# A nanobody at the surface of a DUF192 domain

The target is a DUF192 domain-containing protein from Betaproteobacteria: MRNSSVLRGLFVAALVWASPAVPACAQELKTVELGIAGHRLVAEVAATQATRTTGLMNRFSLKPDHGMLFVFPEEQPMAFWMHNTYVPLSIAFIAADGHILNIEDMAPLTESTHPSRGQALYALEMKKGWFAERGISAGAQIEGIDKAPKARE

The starting binder is a nanobody (VHH): EVQLLESGGGEVQPGGSLRLSCAASGFTVSSNQMSWYRQAPGKQREWVSVIFIFGFTLYAESVKGRFTISRDNAKNTLYLQMSSLRAEDTAVYYCVRLDRLIQYWWRDTADYWGQGTLVTVKP

Backbone model:
Amino acid sequence: MRNSSVLRGLFVAALVWASPAVPACAQELKTVELGIAGHRLVAEVAATQATRTTGLMNRFSLKPDHGMLFVFPEEQPMAFWMHNTYVPLSIAFIAADGHILNIEDMAPLTESTHPSRGQALYALEMKKGWFAERGISAGAQIEGIDKAPKARE
Amino acid sequence: EVQLLESGGGEVQPGGSLRLSCAASGFTVSSNQMSWYRQAPGKQREWVSVIFIFGFTLYAESVKGRFTISRDNAKNTLYLQMSSLRAEDTAVYYCVRLDRLIQYWWRDTADYWGQGTLVTVKP
Repeated sequence: MRNSSVLRGLFVAALVWASPAVPACAQELKTVELGIAGHRLVAEVAATQATRTTGLMNRFSLKPDHGMLFVFPEEQPMAFWMHNTYVPLSIAFIAADGHILNIEDMAPLTESTHPSRGQALYALEMKKGWFAERGISAGAQIEGIDKAPKARE
Repeated sequence: EVQLLESGGGEVQPGGSLRLSCAASGFTVSSNQMSWYRQAPGKQREWVSVIFIFGFTLYAESVKGRFTISRDNAKNTLYLQMSSLRAEDTAVYYCVRLDRLIQYWWRDTADYWGQGTLVTVKP
């Protein structure tokens, strides 16, 4: 039995206030502007376990030159698949020094695994074809990645 | 209800071999990404190996070439074959099911943990 009692506090808090509150302003992920081989993009930054697990799931489109940068606490092999992910994507796995290790194309709603080729600290998802259309391949250096929020866990 | 029952741990001399087993119930091993983790005394849990739904495997650098993850779908069981064991492999080894309702694997995406089985490599 899962110990749901750990979550009772959250239940009580929600009960207390249905406060109108605060229309929080847009909850939005922070974004970072990145450059690769003279091409610019804007990435939402997923730097916590919660934001990484949400990712681009249940999104049905991306703005031109927009994507998501996943930021992890330390370098490790990683893998992605397209659970509940409707937008066709290309993913670039990125080493800590900011160079691309490999790029994989991923079909919507597939569970086939796309692993990093080596130790990655970041993964960048863009619309499928975005890298290839611009001649970007493994070894390319990403400018601006050091300005992304660091992983927080 | 999901259960993961590890077995096969014990004491072994350096250079020896052990095979760990993890009998699963409440779900199908072949339909999930499965993993082994370990925790040495006084240390943080450490990822060891993963097997994905379609059979692709990855290993931590410290065990690559010495450990092999596998599964037997008919027995609904995950295995870790360990060879060339060293003192630093002494740890409690955990069978782990990974969360498949998300779109990535990184070593902290586990959703179910077994109780663990102790492996002791004698000095």

The site consists mostly of loops. The target's segment from F72 to H83 lies along the binder's third complementarity-determining region (CDR3), flanked by a helix bearing target R52 and T53. Another target loop, E111 to P115, faces CDR2. Numbering is sequential along each chain and follows no antibody scheme.

Nothing here has been assayed: all structures and effects on binding are a model's predictions. Each mutant is made from the best design so far and compared with it.

## The CDR3 aromatics and neighboring CDR2

The first mutant combines L101Y, Y104P, W105N and T109R. Binder L101 touches target H83, Y104 rests against R52, T53, F72 and F80, and T109 has no steady partner. W105 covers target P77, M78 and W81 and pairs its backbone with A79. The predicted effect on binding is detrimental, and the set is dropped. No reliable pose emerges. Losing two aromatics is a plausible cause, but no single substitution can be blamed.

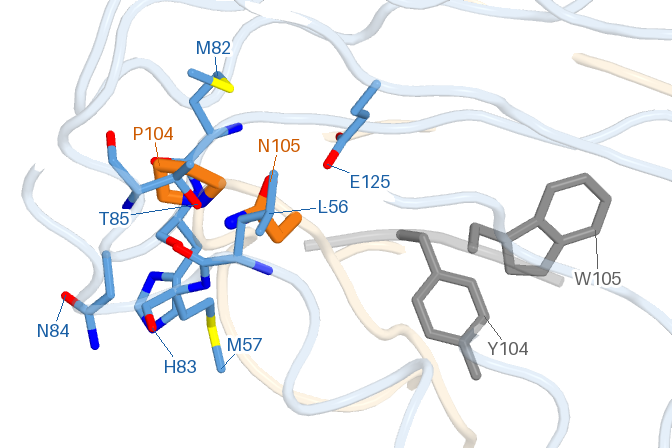
Y104P and W105N are laid onto the earlier pose, with old side chains in gray, new ones in orange and target residues, including M57, H83 and E125, in blue. In every panel, a dashed line is a polar contact in that particular model; a bond that most other predictions lack is treated as absent in the text.

W106Q replaces a binder tryptophan that lies across target F72, P73, Q76 and M78. With this substitution, modelled binding gets worse, so the starting design stays. The pose is uncertain, though a flexible amide may be a poor match for this largely nonpolar patch.

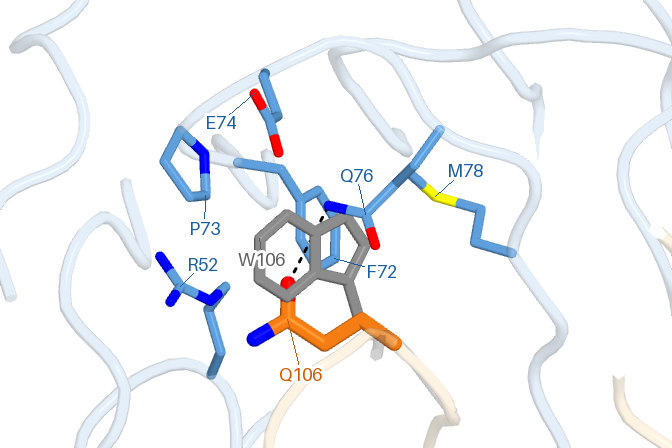
W106Q is shown with target F72, P73, Q76 and M78.

W106L offers the same patch an aliphatic side chain. Where it is made, predicted affinity slips, and leucine is set aside. Again the binder cannot be placed with confidence, but hydrophobicity alone appears insufficient here.

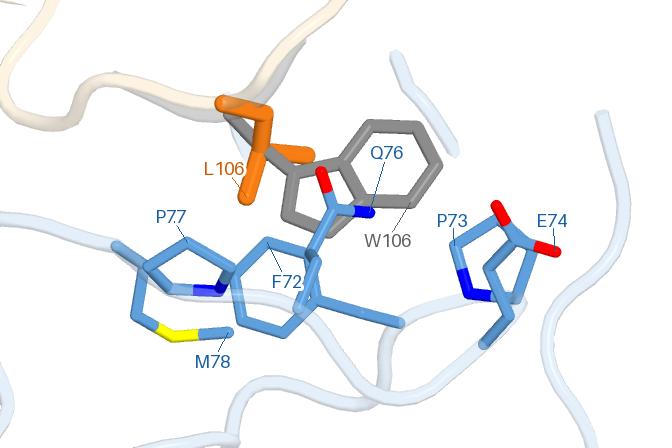
W106L appears beside target F72, P73, Q76 and M78.

In CDR2, F52S removes a ring that sits against target A79 and T113. The computed outcome for binding is a decline, and F52 is retained. There is no dependable pose to inspect; serine is probably too small to cover the same surface.

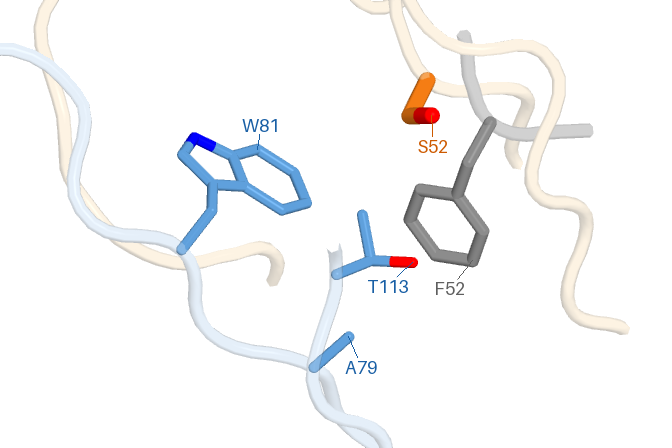
F52S is drawn with target A79, W81 and T113.

W106T returns to the tryptophan over target F72, P73, Q76 and M78. Swap in threonine and the nanobody ends up a far stronger predicted binder, becoming the best design so far. T106 keeps all these partners except P73. Neighboring binder R107 stops packing against target E74 but gains hydrogen bonds to Q76 and the backbone of E75, while binder D108 loses its bond to target Q49. Since glutamine and leucine both fare poorly, threonine's short, branched, hydroxyl-bearing shape may be what lets the loop settle.

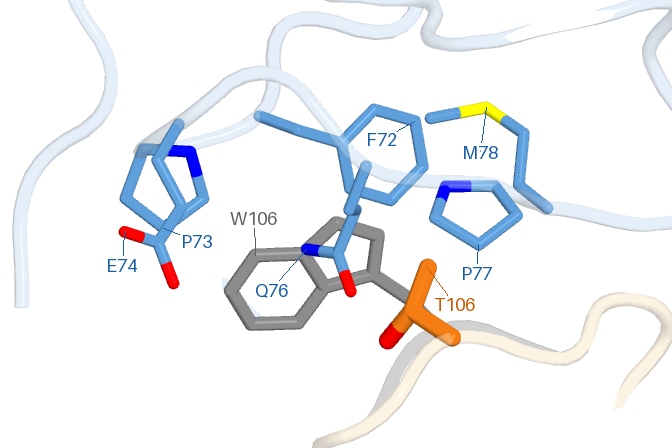
W106T is shown among target F72, E74, Q76 and M78.

## CDR2 and the contacts around target F80

F56V shrinks the binder residue resting on target P115. Its effect on predicted binding is about neutral, and F56 stays. Valine leaves P115 and only grazes target T113, which suggests that the ring's contact contributes little.

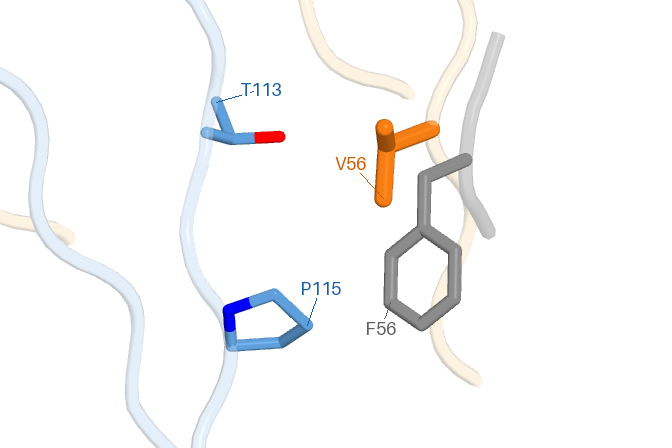
F56V appears with target T113 and P115.

Y104F takes the hydroxyl from the binder tyrosine lying among target R52, T53, F72 and F80. Here computed binding gets worse, so tyrosine is kept. Phenylalanine loses T53 while holding the other contacts. The hydroxyl probably helps the ring engage the polar, helical side of the site.

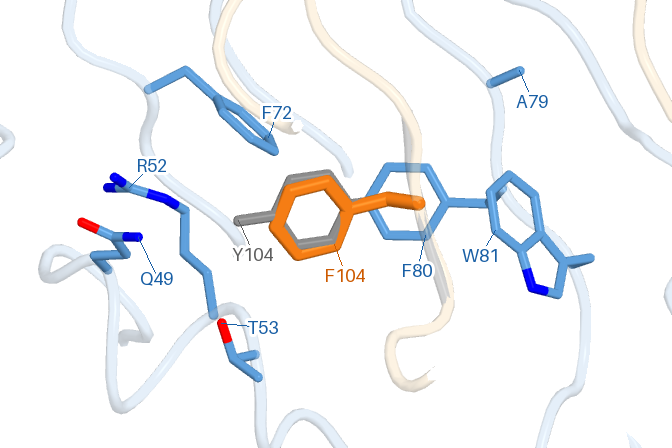
Y104F is drawn with target R52, T53, F72 and F80.

The next mutant carries Q33H, F54D, F56L and W105L. Beforehand, Q33 in CDR1 touches target W81, F54 touches S112, F56 touches P115, and W105 spans P77, M78 and W81. Where these substitutions are made together, expected affinity slips, and the mutant is not carried forward.

H33 and L56 keep their partners, and D54 forms hydrogen bonds to target T113. L105 preserves the backbone bond to target A79 but gives up the tryptophan's broad packing. That loss is a likely cause, although it is not isolated.

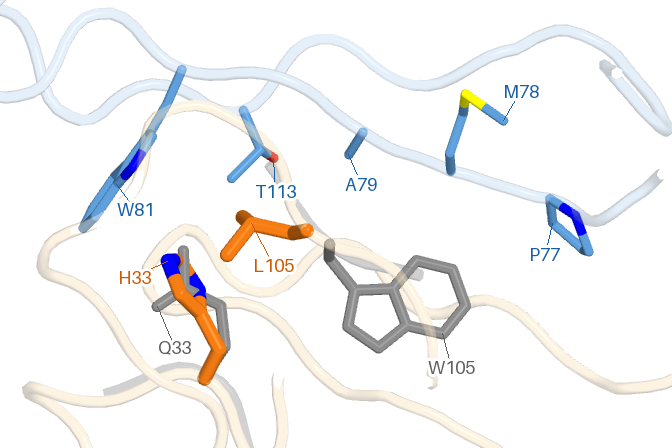
W105L and Q33H are shown with target P77, M78, A79 and W81.

F54D is now made alone, replacing the ring against target S112. The predicted outcome for binding is a large improvement, and this becomes the best design so far. D54 still touches S112 and hydrogen-bonds to both the backbone and side chain of target T113. A small carboxylate seems better suited than a phenyl ring to this loop's hydrogen-bond donors. Its benefit was evidently masked by the accompanying substitutions in the preceding mutant.

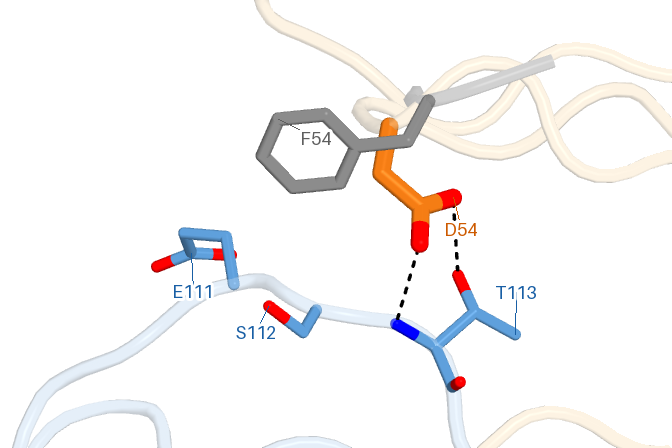
F54D appears beside target E111, S112 and T113.

## Around target M57 and W81

Q103W replaces a CDR3 glutamine that hydrogen-bonds to the backbone of target R52 and T53 and pairs its own backbone with W81. Swap in tryptophan and the design is predicted to bind more weakly, so it is not adopted. The indole lies against target G55, M57 and F80, but the bonds to the helix disappear, and binder I102 loses its hold on T53 and W81. Added bulk apparently fails to repay the lost polar contacts.

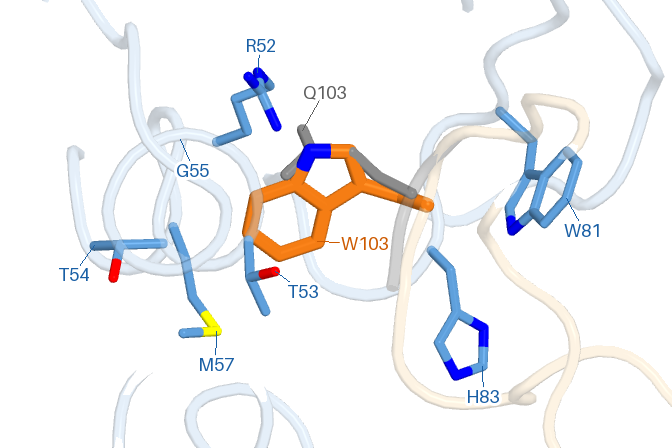
Q103W is shown with target R52, T53, G55, M57 and W81.

Q33W enlarges the CDR1 residue touching target W81. The modelled effect on binding is roughly neutral, and Q33 remains. W33 also rests on W81, while binder I53 gains a contact with that residue and F52 loses one. The larger ring may simply redistribute the packing.

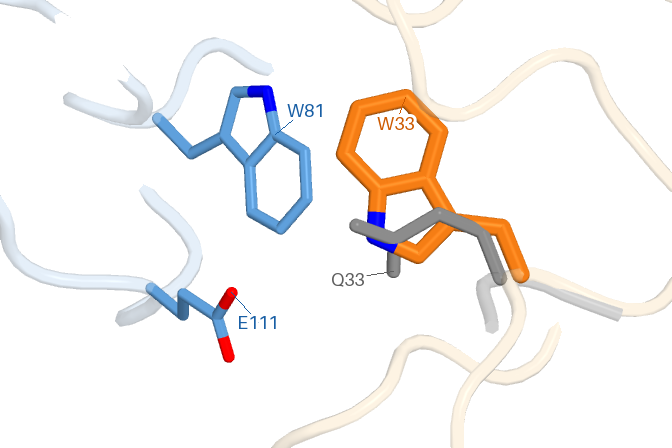
Q33W is drawn with target W81 and E111.

Another mutant combines Q33H, F56L, L101G and Q103R. Binder Q33 meets target W81, F56 covers T113 and P115, L101 brushes M57 and H83, and Q103 bonds to the backbone of R52, T53 and W81. When it comes to this combination, predicted binding gets better, and all four pass into the best design so far.

H33 and G101 have much the same contacts as their predecessors, and binder L56 retains P115. R103 lies along target M57 and T85, hydrogen-bonds to T53, W81 and T85, and forms a salt bridge with target E125. Arginine is the likeliest contributor, but this mutant alone cannot assign the credit.

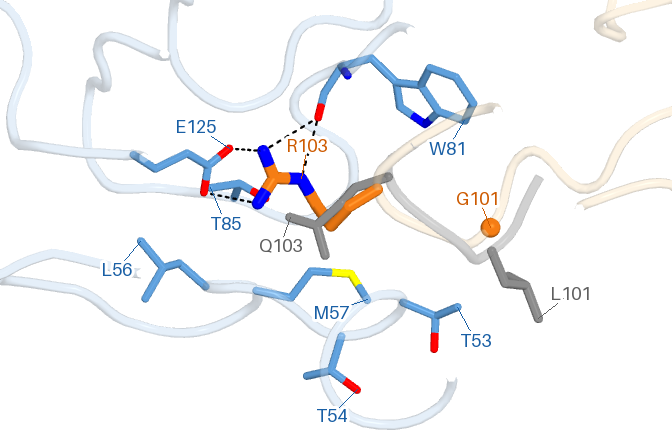
Q103R and L101G appear with target T53, M57, W81, T85 and E125.

R103L exchanges that arginine, with its links to target T85 and E125, for a nonpolar residue. Where it is made, computed affinity falls steeply, and R103 is kept. Leucine touches target G55, M57 and H83 and preserves the backbone pairing with W81, but loses T53, T85 and E125. Together with the tryptophan result, this suggests that the position rewards a long hydrogen-bond donor over hydrophobic filling.

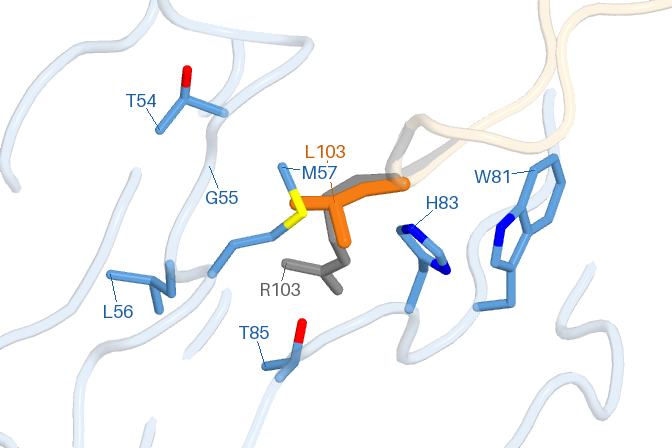
R103L is shown with target G55, M57, W81, H83 and T85.

## CDR1 and the length of CDR3

Four substitutions are made to the binder: V29I, S31D, N32Y and W105L. The three CDR1 residues have no lasting target contact, whereas W105 covers target P77, M78 and W81. The outcome for predicted binding is a large decline, and none is retained.

The new CDR1 residues likewise find no steady partner. L105 keeps W81 and the backbone bond to A79 but loses P77 and M78. Both mutants containing W105L thus point to a need for the broad indole, though neither tests it alone and CDR1 could act indirectly.

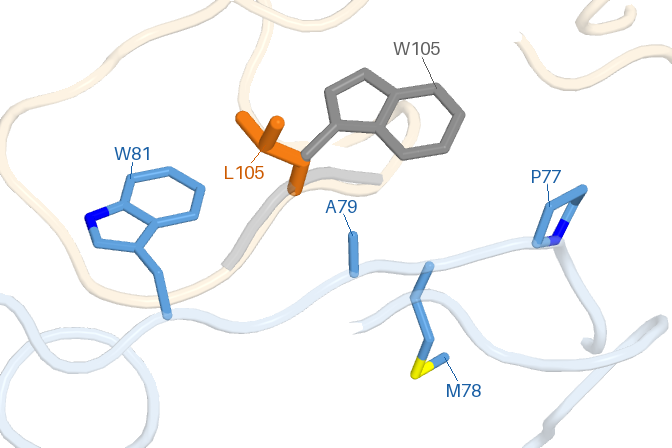
W105L is drawn with target P77, M78, A79 and W81.

R103Y, Y104N, T106I and R107E together rewrite the center of CDR3. Beforehand, binder R103 reaches target E125, Y104 bonds to R52 and lies against T53, F72 and F80, T106 touches F72, Q76 and M78, and R107 bonds to E75 and Q76. Swap in this set and the nanobody ends up a far weaker binder in the model, so the best design so far stands.

The pose shifts. N104 now bonds to target E125 and W81, I106 takes over the A79 backbone pairing from W105, and E107 forms a salt bridge with target R52. The loop appears to have slid out of register, and its new contacts presumably do not make up for the original arrangement.

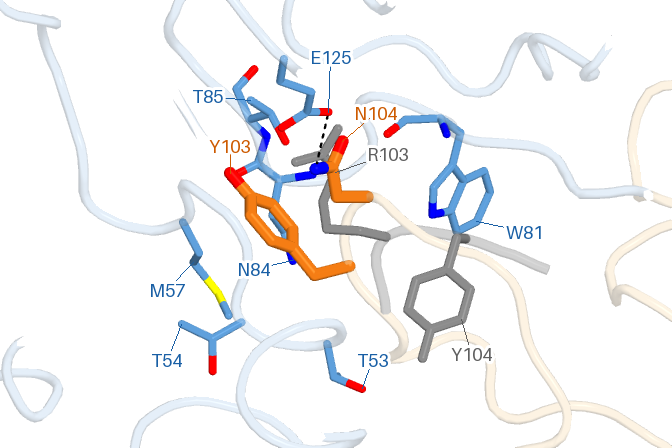
R103Y and Y104N appear with target M57, W81, T85 and E125.

## The interface as a whole

The best design overall carries Q33H, F54D, F56L, L101G, Q103R and W106T: EVQLLESGGGEVQPGGSLRLSCAASGFTVSSNHMSWYRQAPGKQREWVSVIFIDGLTLYAESVKGRFTISRDNAKNTLYLQMSSLRAEDTAVYYCVRLDRGIRYWTRDTADYWGQGTLVTVKP

It has a confidently modelled interface and is predicted to bind far better than the starting design.

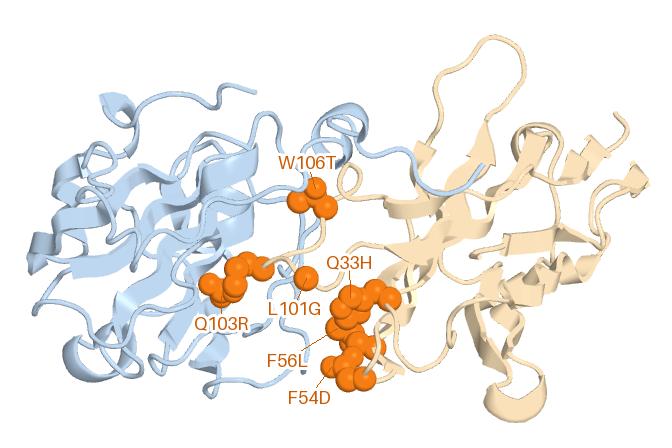
The whole final complex shows the target in pale blue and the binder in pale orange, with side chains that differ from the start as orange spheres.

The predictions favor a CDR3 that pairs its backbone with target A79 and W81. Along that loop, they favor arginine at 103 to reach target E125, tyrosine at 104 between the helix and the aromatic patch, and compact threonine at 106. Tryptophan at 105 and arginine at 107 also look worth keeping, although they are changed only in combinations. In CDR2, the preferred residues are phenylalanine at 52 and aspartate at 54, the latter accepting hydrogen bonds from target T113. Binder positions 33 and 56 are more tolerant.

The same predictions argue against hydrophobic replacements at 103, removing the hydroxyl at 104, shrinking 52 to serine, placing tryptophan, leucine or glutamine at 106, and rewriting CDR3 so heavily that its backbone pairing moves.